The target is a DUF4160 domain-containing protein.

Target sequence: MPTIALFFGMVVQMYWRDHAPPHFHVFYQGYEGSIAIETGELIAGNLPKTAKRLLRDWTATHRTELLENWDRGRLQMPFNSIQGADYDD

Starting minibinder sequence: SEKEEAIYALIVKIARLIDKNAGKMSEKTRNRLYKAALDGDDADPTLEEMEAHLRAVEKFIAENQ

Here is the predicted structure of the unmutated complex.
Amino acid sequence: MPTIALFFGMVVQMYWRDHAPPHFHVFYQGYEGSIAIETGELIAGNLPKTAKRLLRDWTATHRTELLENWDRGRLQMPFNSIQGADYDD
Amino acid sequence: SEKEEAIYALIVKIARLIDKNAGKMSEKTRNRLYKAALDGDDADPTLEEMEAHLRAVEKFIAENQ
């Protein structure tokens, strides 16, 4: 299952052997976008303004986990699930 | 600005509240509530708009306990 996180109606997916730069895909309410892991910025597609900010912040919090998943995808290993922005202690 | 940050914090609070109570909602209702919080129109949402949305979500949850 390429879904690595699900929160706020946003489906976050990663794929094996995806093209550089390191990124993930987001599906939300019919929008589709790709976010660069190193910057948290949209690099393809389109997402609403608030969703983009939310994903930038989420990316910063989980950057290490996302980069690990990128490496796992390069090696065709199963992805780890990552805690969504909905989690709160 | 402080106001913009307050609006964003409230949007995140609303989105988390929807996620926490997703089992009490149809997919259609859940998606509508996310959209109202996360999908701004041409202009950024106001604090008043987001406060009203929070109250609406809280009322929905209370009525469907």

All structures and outcomes described here are predictions from a structural model, and none has been verified by experiment.

## Trial 1: Y8L

The Y8L variant shows far poorer predicted binding than the starting design, which remains the baseline. Y8, in the binder's first helix, lies against target T50, R53 and L54 and hydrogen bonds to D57. Leucine touches only L54 and D57, and the salt bridge between binder E5 and target R53 also disappears. Hydrophobicity alone seems insufficient here, perhaps because leucine cannot cover the target helix as a broad ring does.

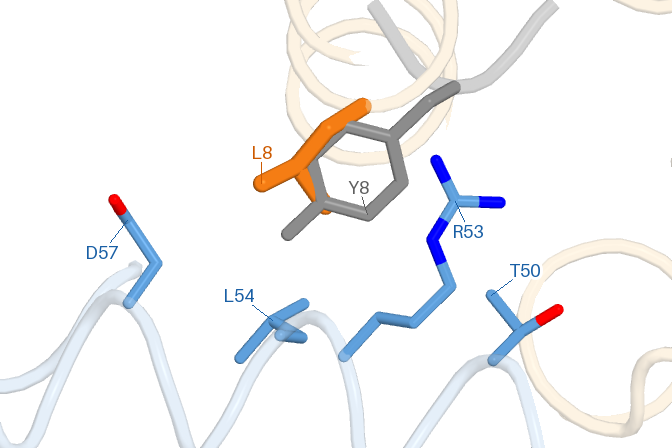
Y8L beside target T50, R53, L54 and D57, with the old side chain in gray, the new one in orange and the target's residues in blue. Each close-up shows one of several predicted models, with close polar atoms joined by dashes; only those that persist from model to model count as bonds in the text.

## Trial 2: Y8T

When Y8T is applied, contact with the target should weaken sharply, so the edit is set aside. Threonine retains a hydroxyl, but on a short, branched side chain unlikely to reach target D57 or span T50, R53 and L54. The model cannot place this variant reliably, so this explanation rests on chemistry alone.

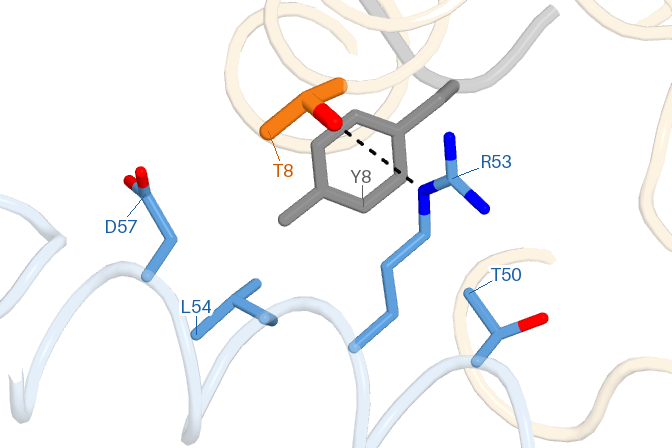
The Y8T edit, shown with target T50, R53, L54 and D57.

## Trial 3: Y8R

With Y8R in place, the target is predicted to be engaged far worse than by the baseline, and tyrosine stays. Arginine could in principle pair with target D57, but it also removes the aromatic ring and brings positive charge toward target R53. No dependable binding geometry emerges to separate these effects.

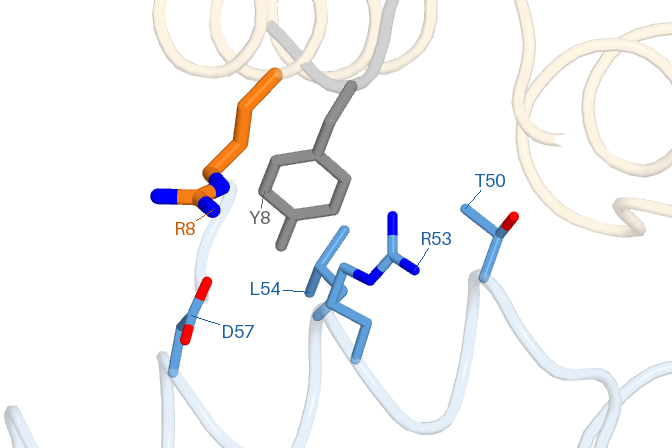
Y8R in close-up, with target T50, R53, L54 and D57.

## Trial 4: Y8K

If the binder takes on Y8K, its predicted engagement with the target is severely impaired, and the baseline is unchanged. The arrangement of the complex is again uncertain. As with arginine, a flexible, positively charged chain is plausibly a poor substitute for a ring resting on target R53 and L54.

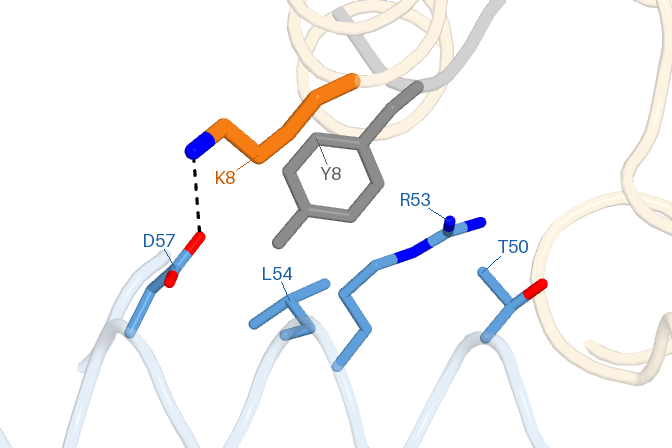
Y8K alongside target T50, R53, L54 and D57.

## Trial 5: E5R

Carrying E5R, the modelled complex appears far less stable than the baseline, so E5 is retained. This glutamate in the binder's first helix forms a salt bridge with target R53. Reversing its charge would turn attraction into repulsion, a likely cause of the loss, although the variant's placement is too uncertain for its contacts to be read.

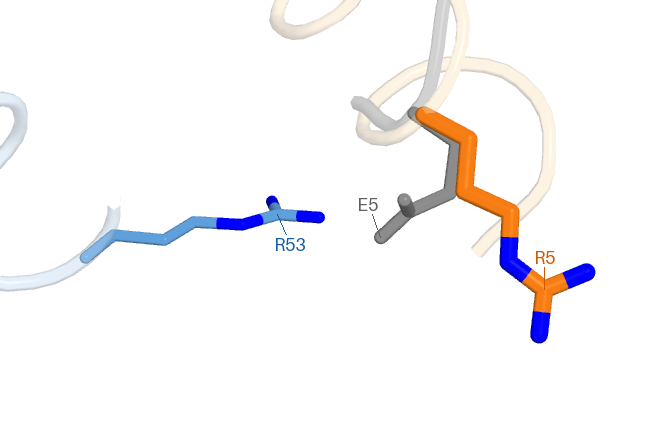
E5R near target R53, with the variant laid onto the earlier design's pose.

## Trial 6: L38K

Following L38K, the binder is expected to bind much more weakly, and the edit is discarded. L38, in the loop after the binder's second helix, rests against target Y28, whereas lysine finds no lasting partner. Neighbouring binder D39 also loses its hydrogen bond to target Y28 and its contact with P48. A nonpolar side chain at position 38 may therefore help hold this loop against the target.

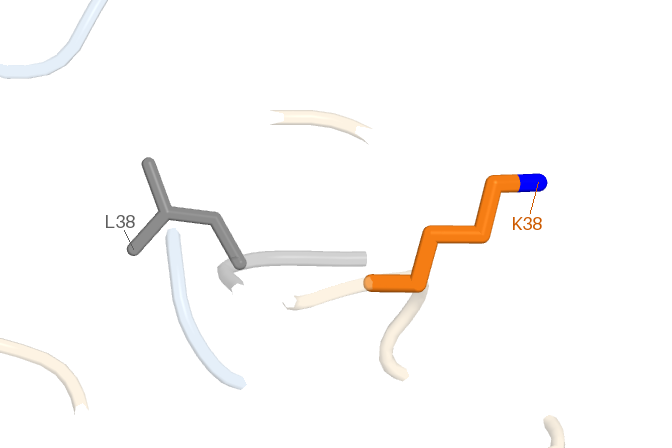
L38K, with the old binder laid onto the new pose and no target residue near enough to be drawn.

## Trial 7: A15L

The A15L variant shows better predicted binding and becomes the baseline. Both alanine and leucine at this first-helix position touch target F8, but leucine offers the ring more nonpolar surface. The binder's loop also adjusts: L38 reaches target T50, and D41 gains a salt bridge to target K49 and a hydrogen bond to T50, while binder D39 and D44 let go of target P48 and K49, respectively. The gain may reflect fuller local packing, these distant changes, or both.

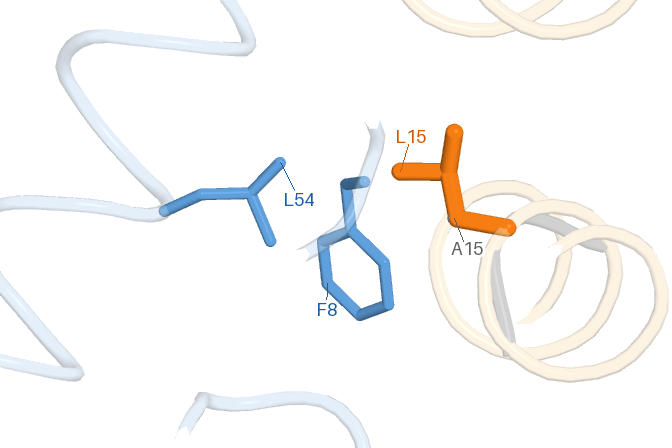
The A15L edit, shown with target F8 and L54.

## Trial 8: Y34D

When Y34D is applied, the modelled association weakens, and the baseline keeps Y34. This tyrosine in the binder's second helix lies over target F8 and G9, whereas aspartate only grazes those residues, Y28 and Q29. Exchanging a broad ring for a short, charged group probably leaves the patch poorly covered. New contacts elsewhere, including binder K35 against target Q29, do not compensate.

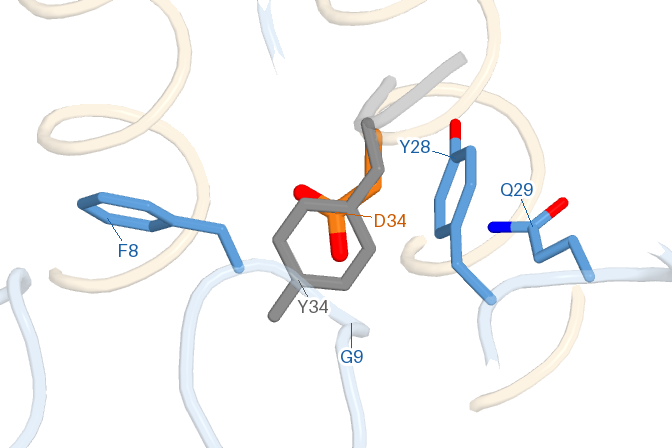
Y34D in close-up, with target F8, G9, Y28 and Q29.

## Trial 9: L38I

With L38I in place, the target is predicted to be engaged better than by the baseline, and the edit is carried forward with A15L. Isoleucine keeps leucine's contacts with target Y28, T50 and A51 and adds L54, which binder L15 now also touches. Branching closer to the backbone seems to allow a more continuous hydrophobic cluster. The improvement comes even though binder Y8 leaves target T50 and binder D41 loses its salt bridge to target K49.

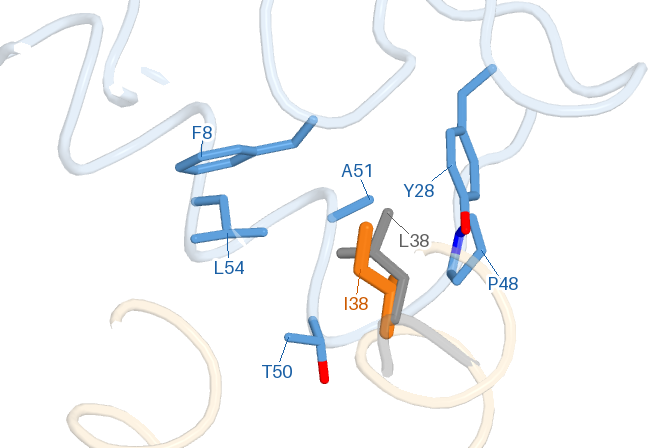
L38I among target F8, Y28, P48, T50, A51 and L54.

## Trial 10: D41N

If the binder takes on D41N, its engagement with the target is expected to be largely preserved, and the edit is not adopted. Aspartate and asparagine at this loop position both hydrogen bond to target T50, which suggests that the charge is dispensable. Binder R16 loses a hydrogen bond to the backbone of target D88 without evident cost.

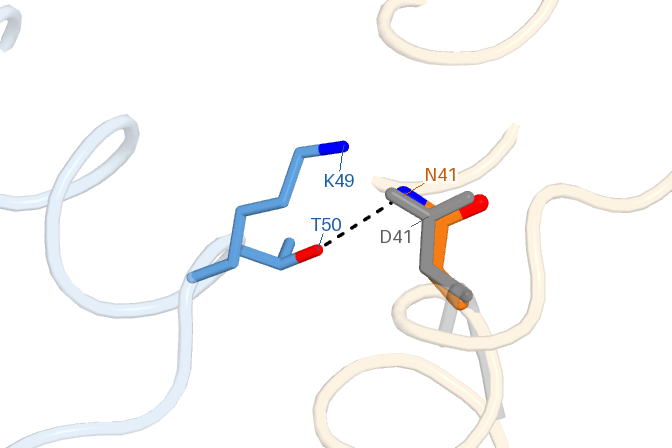
D41N beside target K49 and T50.

## Trial 11: R16D

Carrying R16D, the computed complex appears about as stable as the baseline, which retains R16. From the first helix, this arginine contacts target F8 and D86 and hydrogen bonds to the backbone of A85 and D88. Aspartate keeps only the F8 contact, while binder K20 gains a salt bridge to target D88. Either the new pair offsets the losses, or arginine's bonds to the target's terminal loop contribute little.

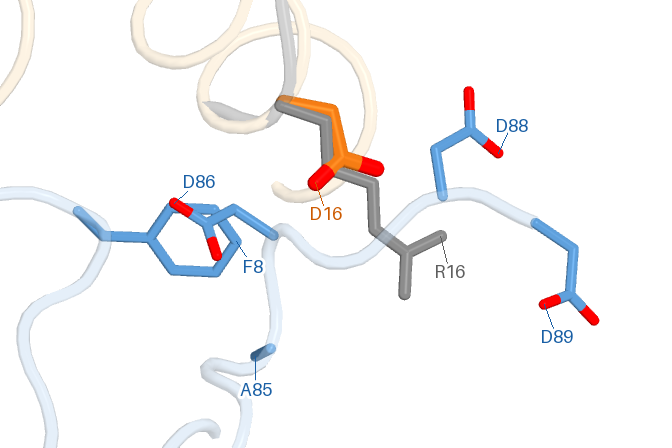
The R16D edit, shown with target F8, A85, D86, D88 and D89.

## Trial 12: Y34I

Following Y34I, the binder is predicted to bind more weakly, so tyrosine remains. Isoleucine still meets target F8 but no longer reaches G9, and a restored contact between binder Y8 and target T50 does not make up the difference. Since both a charged and an aliphatic replacement fall short, the flat ring is probably what suits this surface, where glycine leaves the target backbone accessible.

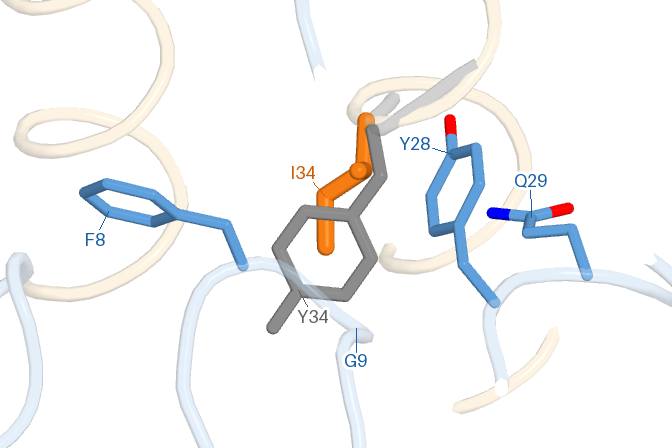
Y34I alongside target F8, G9, Y28 and Q29.

## Trial 13: D39L

The D39L variant shows much poorer computed binding and is dropped. In the binder's loop, D39 hydrogen bonds to target Y28, whereas leucine leans on target P48. Adjacent binder I38 gains a backbone hydrogen bond to target T50 but loses its packing against T50 and L54. A bulky nonpolar residue at position 39 may thus displace its neighbour from a more valuable site.

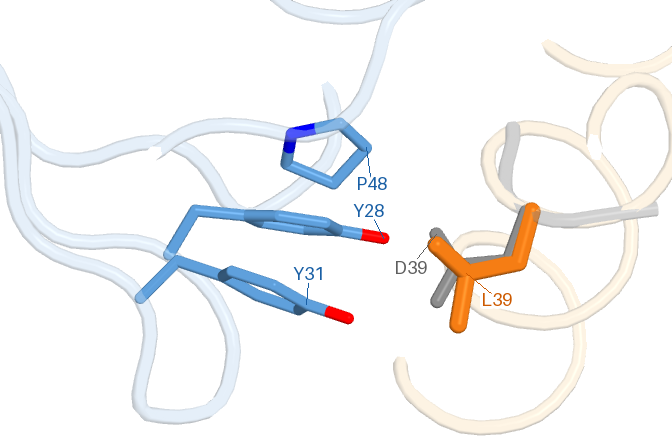
D39L in close-up, with target Y28, Y31 and P48.

## Trial 14: Y8Q

When Y8Q is applied, contact with the target is expected to weaken greatly, and the baseline stands. Glutamine stays against target R53 but lacks tyrosine's contact with L54 and hydrogen bond to D57. Binder E5 also loses its salt bridge to target R53, and binder L15 parts from target L54. The residue at position 8 appears to support the interactions around it as well as its own.

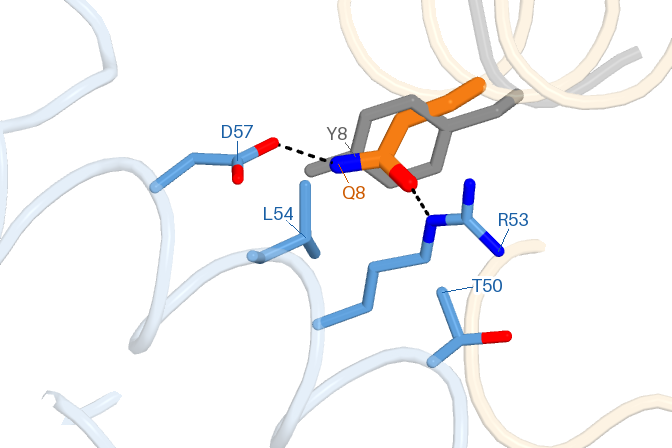
Y8Q beside target T50, R53, L54 and D57.

## Trial 15: I38H

With I38H in place, the target is engaged far worse in the model than by the baseline, so isoleucine is kept. Histidine hydrogen bonds to target Y28 and lies against Y28, P48 and T50, but gives up A51 and L54. Binder L15 loses target L54 as well. As with lysine, a polar group seems ill suited to this hydrophobic site, even when it finds a hydrogen-bonding partner.

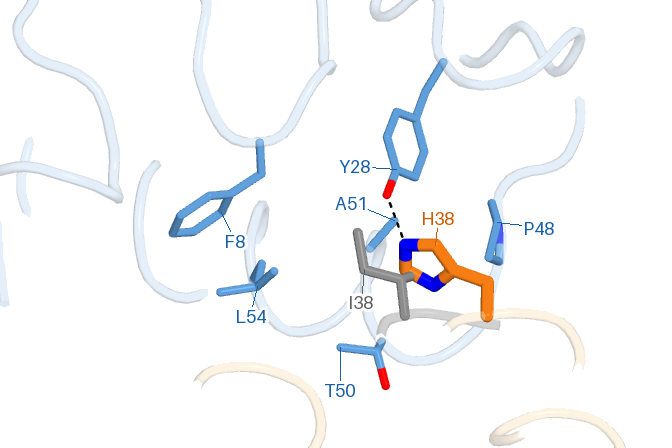
I38H among target F8, Y28, P48, T50, A51 and L54.

## Trial 16: D39S

If the binder takes on D39S, its predicted engagement with the target is enhanced, and the edit joins A15L and L38I in the baseline. Aspartate's hydrogen bond to target Y28 gives way to bonds from the serine's backbone to target K49 and T50. Binder I38 adds contact with target P48, binder D41 shifts its hydrogen bond from target T50 to the K49 backbone, and the backbone of binder A43 also bonds to K49. The small side chain probably helps indirectly, by letting the loop settle against the start of the target helix.

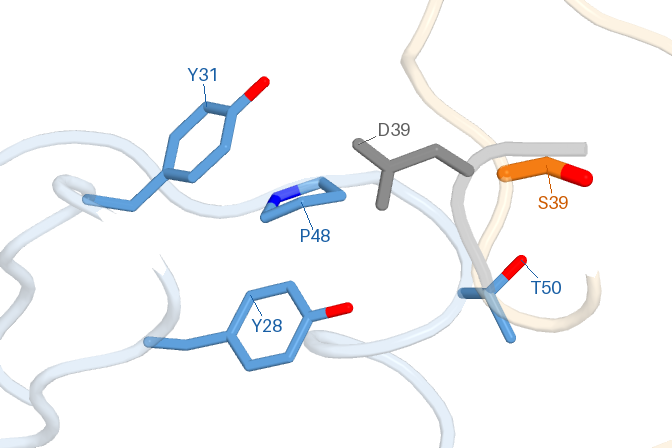
The D39S edit, shown with target Y28, Y31, P48 and T50.

## Trial 17: Y8F

Carrying Y8F, the modelled complex appears about as stable as the baseline, which keeps tyrosine. Phenylalanine preserves the packing against target R53 and L54 but has no hydroxyl to bond with D57, and binder I11 loses contact with target T50. Set against the large losses with every nonaromatic replacement tried, this suggests that the ring supplies most of what position 8 contributes.

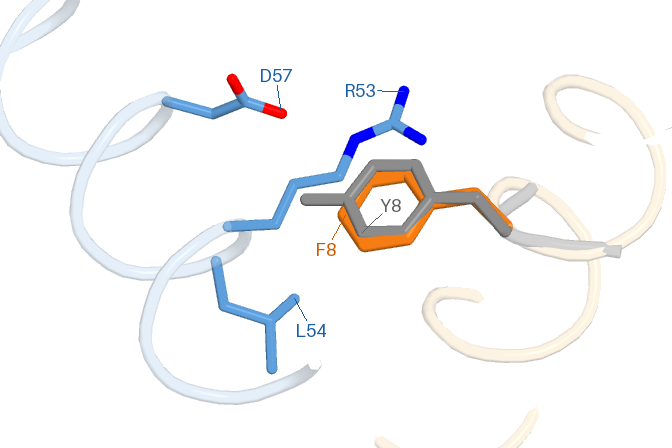
Y8F alongside target R53, L54 and D57.

## The resulting design and the target's preferences

The best design overall carries A15L, L38I and D39S, and is predicted to bind far better than the starting design, with a confidently modelled interface.

Final sequence: SEKEEAIYALIVKILRLIDKNAGKMSEKTRNRLYKAAISGDDADPTLEEMEAHLRAVEKFIAENQ

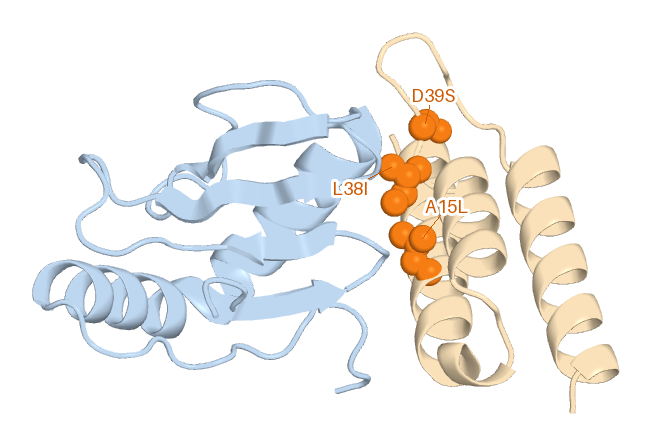
The whole final complex, with the target in pale blue, the binder in pale orange and the side chains that differ from the start as orange spheres.

The predictions favor an interface carried by binder positions 8, 15, 34 and 38. Position 8 calls for an aromatic ring, tyrosine or phenylalanine, against target R53 and L54, and position 34 does best with tyrosine over target F8 and G9. Leucine at 15 and isoleucine at 38 meet on target L54, linking the hydrophobic contacts around target F8 and Y28. Around this core, the model prefers glutamate at 5 to pair with target R53, and a small residue such as serine at 39, which appears to let the loop backbone bond to target K49 and T50. Charge seems to matter less at binder positions 16 and 41.

The predictions argue against nonaromatic residues at binder positions 8 and 34, positive charge at 5, polar or charged groups at 38, and nonpolar bulk at 39. On this target, they favor keeping the aromatic and aliphatic packing intact over gaining a hydrogen bond at its expense.